The target is the head decoration protein: MEPRKMKIVDTKHSVTGPVVTKVGPNKVETKAKIYSCALILTDGTPQPPTLENVMGETERQTVVGQYIVKADEVNEEVAKSEAYKAALNRVYSYGFTVVE

The starting binder is an antibody Fv: VH: DVQLQESGPSLVKPSQTLSLTCSVTGDSLYNGFWSWIRKFPGNRLEYMGYVFYKGFISYNPSLKSRISITRDTSKNQYYLDLNSVTTEDTATYYCANNFLDYWGQGTLVTVSA VL: DIVLTQSPATLSVTPGNSVSLSCRASQSILDDLHWYQQKSHESPRLLIKFAANLRSGIPSRFSGSGSGTDFTLSINSVETEDFGMYFCQQNFNNYFTFGGGTKLEIK

Modelled complex:
């Protein structure tokens, strides 16, 4: 199968928490933050025209990557970077390839 | 289809650097993630890390101080350097394209005095 | 890091019988769990992506189930070519990990 070529047209970051979750090899309960990165992708497929969109808009697909970190150990820039990388990993795991 | 082939020495002395090359045909290193994995005696697999074409990397935290994964896109090759090896680094080393699930044949590297 | 615990470590089976192999994650990994087979002197082969999606060309006697933390690989009517090592692998985050493996051997 040839990879499906996708262009990233937007990147959105968000954070949830602190929440209680089970992490680590012993599933110890801890307070954590969940950093999410949503990549909005298109392959250039045109959307059908509607009253709310004009000619030239394309179909969109969203892939989300997450990074879970202890609430008292967070470095926000690192966590956002890790979530972005997780999103990219997921894009490629679906058989997509990101193009510029 | 994609093919990967590991190359490098089969014997490395303790404290030296283990250096391997993965040669890729049928795809470009500009496409996705390129991985190194090793299999220890006793059939345990360890994911070592990857390099992505835009330059960022991910390394197994247990190897972080000793591992380097680099690439040469003009040769369509990527590389593993593992510093300060010990006999515990004796393993079969694989390169792989994780998203398409193609693996090299593997190369056994023995660390011995 | 995310630890994947596979059980049993060794599973002995007579060909024709069915088996299930377990993989348990130390935290939720959603469905980002993949199964590999490795026979002696061969490279690992992907069987199942995303817990349940059978790779093209893999026999339909293989199936996967589960989500979150508990995952199962099932082989219906084991054949002689199925013996070998089975590994689960997660890519939920950027620090991918493998389970310790289950050896499937002839009884």
């Amino acid at each position: 199968m040839e990879p499906r070529k996708m262009k990233i047209v937007d990147t959105k970051h968000s954070v949830t928490g602190p929440v209680v979750t089970k992490v680590g090899p012993n599933k110890v309960e801890t307070k954590a933050k969940i950093y999410s990165c949503a990549l909005i992708l298109t392959d250039g497929t045109p959307q059908p025209p509607t009253l709310e969109n004009v000619m030239g808009e394309t179909e969109r697909q969203t892939v989300v990557g997450q990074y879970i970190v202890k609430a008292d150990e967070v470095n926000e820039e690192v966590a956002k970077s890790e979530a972005y990388k997780a999103a990219l990993n997921r894009v490629y795991s679906y058989g997509f390839t990101v193009v510029e | 289809d994609v093919q990967l082939q590991e190359s490098g020495p089969s014997l490395v002395k303790p404290s030296q650097t283990l250096s391997l090359t993965c040669s890729v045909t049928g795809d470009s290193l500009y496409n996705g993630f390129w991985s190194w994995i090793r299999k220890f005696p006793g059939n345990r697999l360890e994911y070592m890390g990857y390099v992505f074409y835009k330059g960022f990397i991910s390394y197994n935290p247990s190897l972080k101080s000793r591992i380097s994964i680099t690439r040469d896109t003009s040769k369509n090759q990527y590389y593993l350097d593992l510093n300060s090896v010990t006999t515990e680094d004796t393993a079969t080393y694989y390169c792989a394209n994780n998203f398409l699930d193609y693996w090299g044949q593997g190369t056994l590297v023995t660390v011995s005095a | 890091d995310i630890v994947l615990t596979q059980s049993p470590a060794t599973l002995s089976v007579t060909p024709g019988n069915s088996v299930s192999l377990s993989c348990r994650a130390s935290q939720s990994i959603l469905d980002d769990l993949h199964w590999y087979q490795q026979k002696s002197h061969e490279s690992p082969r992907l069987l199942i992506k995303f817990a349940a999606n059978l790779r093209s060309g893999i026999p339909s006697r293989f199936s996967g189930s589960g989500s979150g933390t508990d995952f199962t690989l099932s082989i219906n009517s084991v054949e002689t070519e199925d013996f070998g090592m089975y590994f689960c692998q997660q890519n939920f985050n950027n620090y991918f990990t493998f389970g310790g493996g289950t050896k499937l051997e002839i009884k």

The site centres on a target helix running through E82, L88, N89, R90 and Y92, with neighbouring strands carrying K5, I8 and T97 to V99. Binder residues are marked heavy or light and numbered sequentially along each chain; unmarked residues are the target's. All structures and outcomes here are computed predictions, unverified by measurement. Each trial is compared with the reference, the best design so far.

If we make heavy W34S + heavy F52I, do we lose predicted affinity? No, we gain a great deal, and this becomes the reference. In CDR-H2, isoleucine lies against L88 and Y92 as the phenylalanine did, while heavy 34 in CDR-H1 has no lasting target contact either way. Smaller side chains may let the loops settle better, but the contacts do not explain the gain.

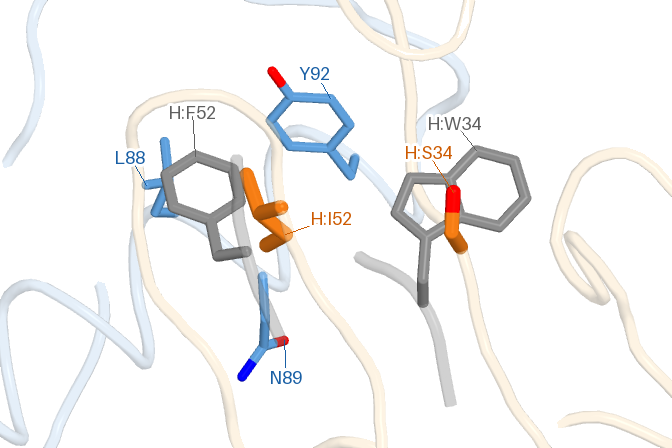
Heavy F52I + heavy W34S near L88, N89 and Y92, with old side chains gray, new ones orange and target residues blue. Only one of the repeated predictions is pictured each time, with dashes for its possible hydrogen bonds; the discussion ignores those that don't recur across predictions.

Does light F50Y + light R55S favour binding or disfavour it? The prediction disfavours it. In CDR-L2, the tyrosine stays against Y94 and trades packing with S93 for a hydrogen bond, while the serine gives up a glancing touch on M1. Light N91 loses its own bond to S93, so the new hydroxyl may merely replace an existing partner.

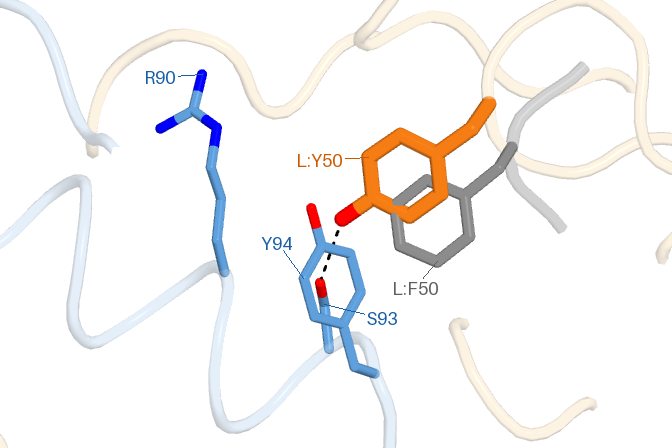
Light F50Y near R90, S93 and Y94.

Does light N94S hurt binding? Yes, it is predicted to hurt badly. This CDR-L3 asparagine hydrogen-bonds to E82, N89 and the backbone of E82 and A86, and rests against K85 and A86. Serine keeps only the bond to the E82 side chain. It is probably too short to span the helix turns that the amide links.

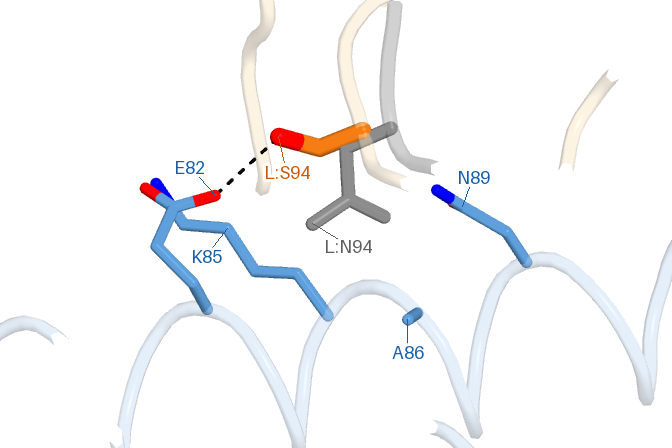
Light N94S beside E82, K85, A86 and N89.

Does the heavy F33M variant bind more tightly than the reference? Yes, it is predicted to, and it becomes the reference. Both side chains meet Y92 from CDR-H1, but now heavy N31 forms a backbone-to-backbone hydrogen bond with V98, and heavy Y50 bonds to N89. Flexible methionine may allow its neighbours a closer approach.

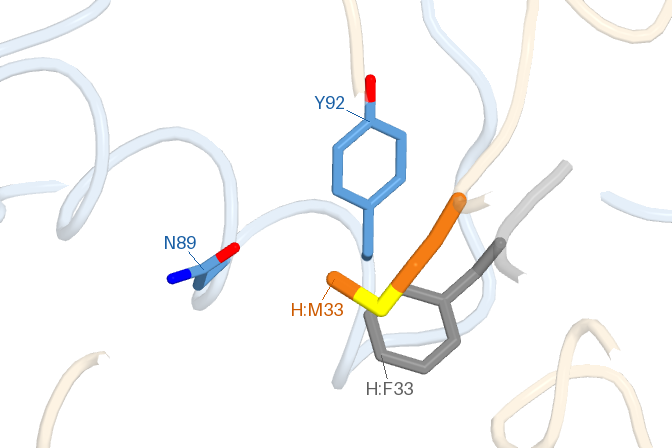
Heavy F33M near N89 and Y92.

If we make heavy F56L + heavy F99L + light N94S, do we lose affinity? Yes, predicted affinity falls steeply. Heavy L56 in CDR-H2 still meets Y84 and K85, while heavy L99 in CDR-H3 keeps Y92 but lets go of S93. The serine again loses the bonds to N89 and the helix backbone, and its earlier result makes it the main suspect.

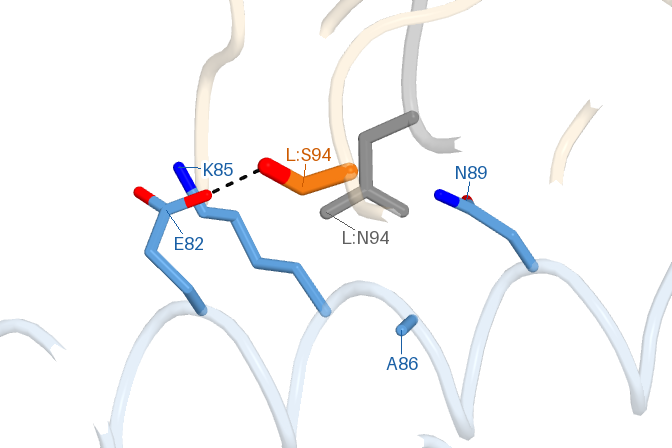
Light N94S with E82, K85, A86 and N89.

Does heavy I52M + heavy F56I + light N94S favour binding or disfavour it? It disfavours predicted binding. The methionine adds K85 to its contacts with L88 and Y92, and the isoleucine keeps Y84 and K85. The serine's reduced hydrogen bonding is again the likely cost, although the drop is milder than when it was tried alone.

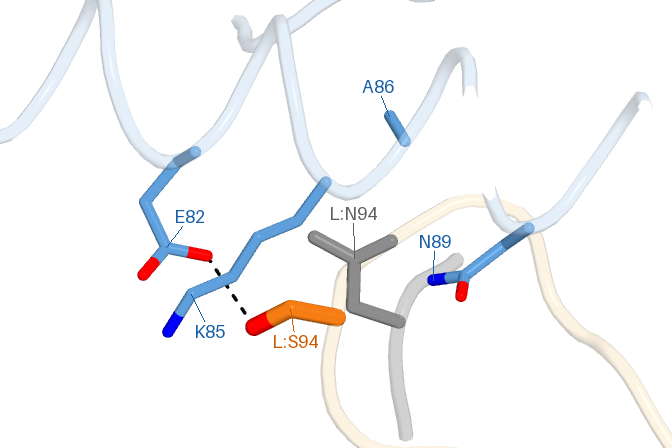
Light N94S facing E82, K85, A86 and N89.

Does heavy Y102R + light N94S hurt binding? Yes, severely in the prediction. The CDR-H3 tyrosine only brushes M1 and P3, and arginine finds no lasting partner. Besides the serine's familiar losses, heavy N31 releases V98 and heavy Y53 leaves I8 and L88.

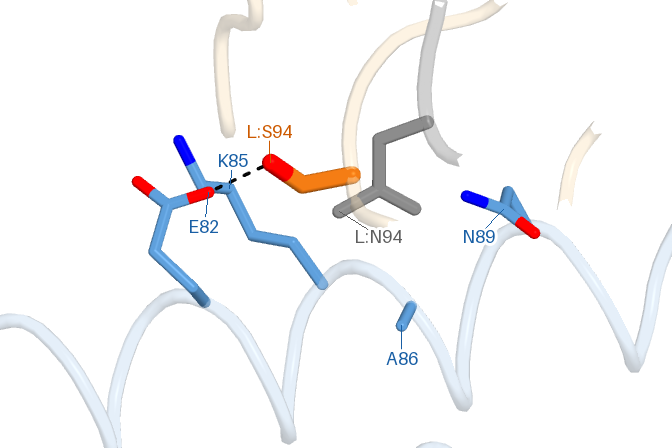
Light N94S near E82, K85, A86 and N89.

Does the heavy N31Y + heavy Y53D + light F96W variant bind more tightly than the reference? No, predicted binding is far weaker, and the complex cannot be placed reliably. In the reference, heavy N31 meets T97 and V98, light F96 in CDR-L3 meets N89, and heavy Y53 in CDR-H2 covers I8, L88, V98 and E100. Aspartate would put a negative charge on that largely nonpolar patch, near acidic E100, though the bulkier aromatics could also contribute.

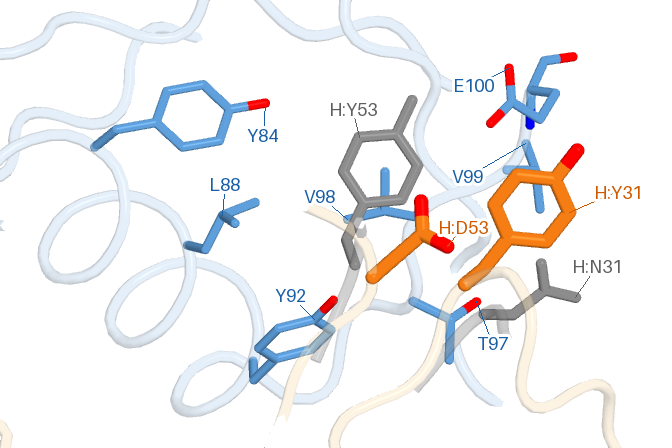
Heavy Y53D + heavy N31Y laid onto the reference pose, with Y84, L88, Y92 and T97 to E100.

If we make heavy N31S + heavy F99L, do we lose affinity? Yes, predicted affinity falls. Serine keeps the backbone bond to V98 but loses T97. Leucine meets Y92 and S93 as the phenylalanine did, perhaps less snugly. Neither substitution can be singled out.

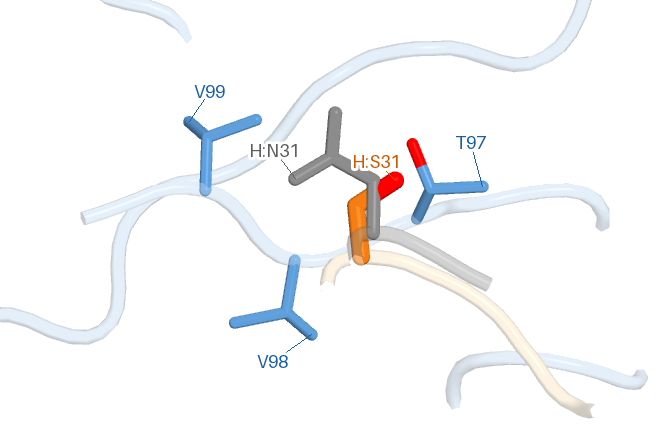
Heavy N31S beside T97, V98 and V99.

Does heavy I52T + heavy F56W + light D32E favour binding or disfavour it? The prediction strongly disfavours it and settles on no dependable arrangement. Threonine would bring a hydroxyl to the nonpolar contact with L88 and Y92, and tryptophan might crowd Y84 and K85. Glutamate lengthens the CDR-L1 side chain that forms a salt bridge with R90. Without a reliable structure, the cause remains uncertain.

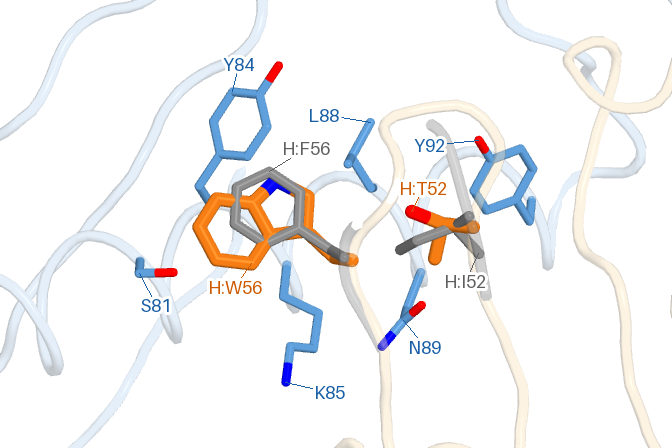
Heavy F56W + heavy I52T laid onto the reference pose, with Y84, K85, L88, N89 and Y92.

Does heavy N31W + heavy G32I + light D32E hurt binding? No, predicted binding is essentially unchanged, and the reference stays. Tryptophan keeps the V98 backbone bond and spreads over V98 to E100, while isoleucine turns the glycine's faint touch on T97 into firm contact. The added surface brings no net gain. Glutamate preserves the R90 salt bridge, suggesting it was not the sole problem in the previous trial.

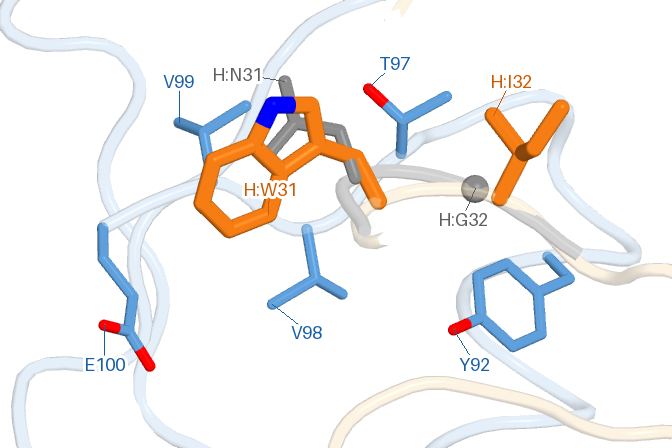
Heavy N31W + heavy G32I near Y92 and T97 to E100.

Does the heavy Y30R + light D32F variant bind more tightly than the reference? No, binding is predicted to be weaker. In CDR-H1, arginine replaces a marginal contact with V98 by a salt bridge to E100, but heavy Y53 loses its hydrogen bond there. Phenylalanine lies against R90 without balancing its charge. The new ion pair apparently does not repay these losses.

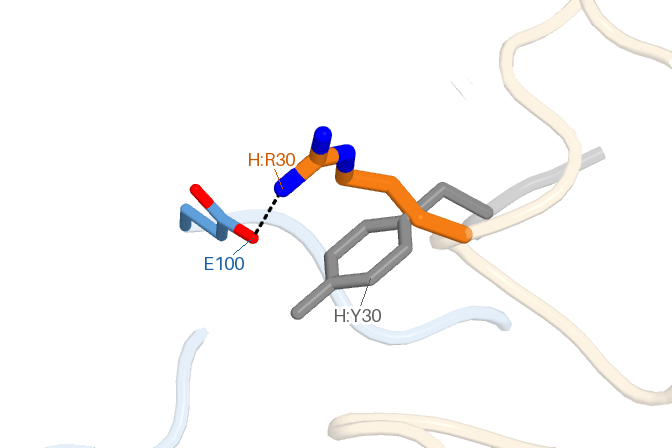
Heavy Y30R beside E100.

If we make heavy Y50F + heavy Y102F, do we lose affinity? Yes, predicted affinity drops. Each substitution removes only a hydroxyl. At heavy 50 in CDR-H2, both the hydrogen bond and the packing with N89 disappear. Heavy 102 hardly reaches the target either way, so the loss at N89 is the likelier cause.

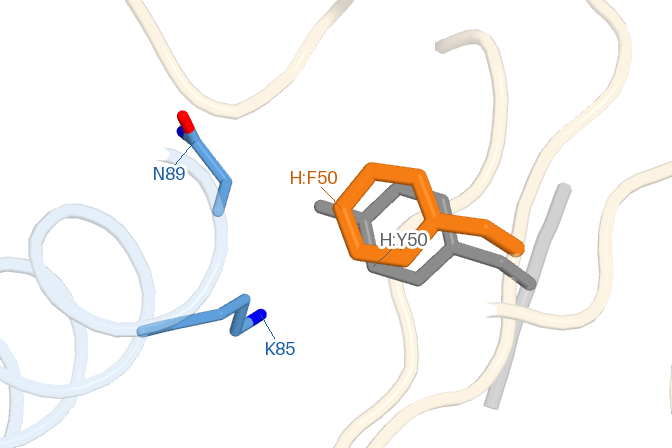
Heavy Y50F near K85 and N89.

Does heavy N31E + heavy F56I + light N93S favour binding or disfavour it? It favours predicted binding, and this becomes the reference. Glutamate keeps the V98 backbone bond, shifts from T97 to V99 and forms a salt bridge with K5. Isoleucine retains Y84 and K85, and light 93 in CDR-L3 has no lasting contact before or after. The charge pair is a plausible explanation, though it was not tested alone.

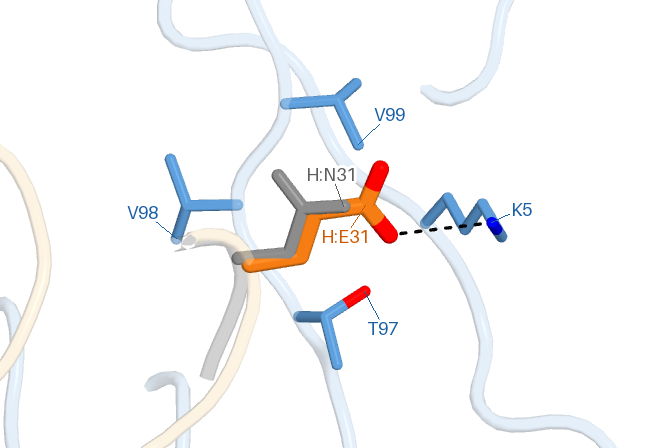
Heavy N31E with K5, T97, V98 and V99.

Does heavy I52Y + heavy Y53N + light K49H hurt binding? Yes, the predicted damage is large, and no trustworthy complex emerges. Tyrosine restores bulk beside L88 and Y92, while asparagine removes the ring covering I8, L88 and V98. Histidine may be too short to reach the S93 backbone, to which the framework lysine bonds. Any of these could matter.

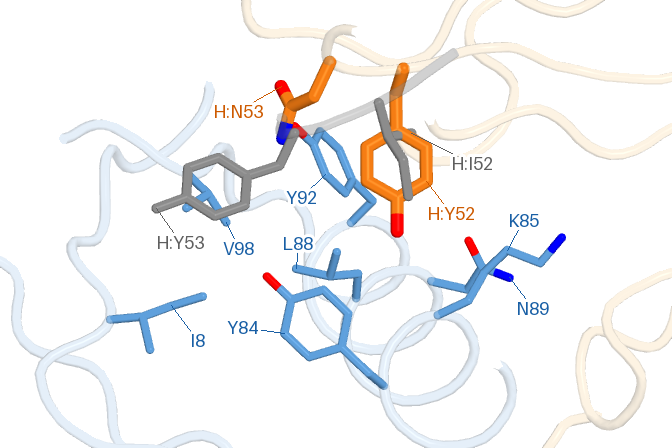
Heavy Y53N + heavy I52Y near I8, L88, Y92 and V98.

Does the heavy E31L + heavy M33S + light D32G variant bind more tightly than the reference? No, predicted binding is weaker. Leucine loses K5, V98 and V99, and glycine loses R90, while serine still touches Y92. Giving up the salt bridges probably accounts for much of the decline.

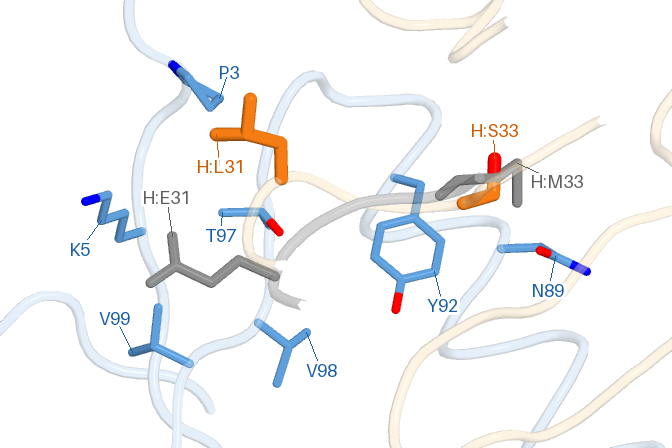
Heavy E31L + heavy M33S near K5, Y92, V98 and V99.

The best design overall carries heavy N31E + heavy F33M + heavy W34S + heavy F52I + heavy F56I + light N93S. Its interface is modelled with confidence, and it is predicted to bind far better than the starting Fv.

Its sequence is: VH: DVQLQESGPSLVKPSQTLSLTCSVTGDSLYEGMSSWIRKFPGNRLEYMGYVIYKGIISYNPSLKSRISITRDTSKNQYYLDLNSVTTEDTATYYCANNFLDYWGQGTLVTVSA VL: DIVLTQSPATLSVTPGNSVSLSCRASQSILDDLHWYQQKSHESPRLLIKFAANLRSGIPSRFSGSGSGTDFTLSINSVETEDFGMYFCQQNFSNYFTFGGGTKLEIK

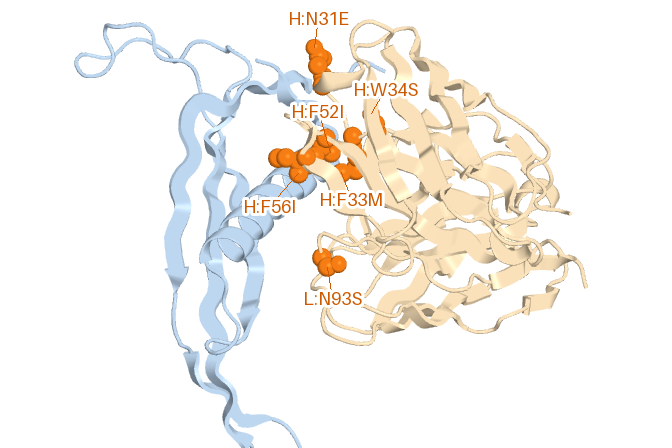
The whole final complex, with the target pale blue, the binder pale orange and side chains that differ from the start as orange spheres.

The predictions favour a binder that covers the target's nonpolar patch and anchors its polar edges. Around Y84, L88 and Y92, they favour methionine at heavy 33 and isoleucine at heavy 52 and 56, alongside the aromatic rings of heavy Y53 and heavy F99. Along the helix, the best-supported requirement is asparagine at light 94, linking E82, A86 and N89. The hydroxyl of heavy Y50 also appears useful, and light K49 and light F50 hold S93 and Y94. Acidic side chains suit light 32, opposite R90, and heavy 31, opposite K5, where the backbone also bonds to V98.

The predictions argue against shortening light 94 to serine, placing small polar residues at heavy 52 or 53, and removing the acidic partners of K5 and R90. Apart from light N94S, those warnings come from combined substitutions and are correspondingly less certain.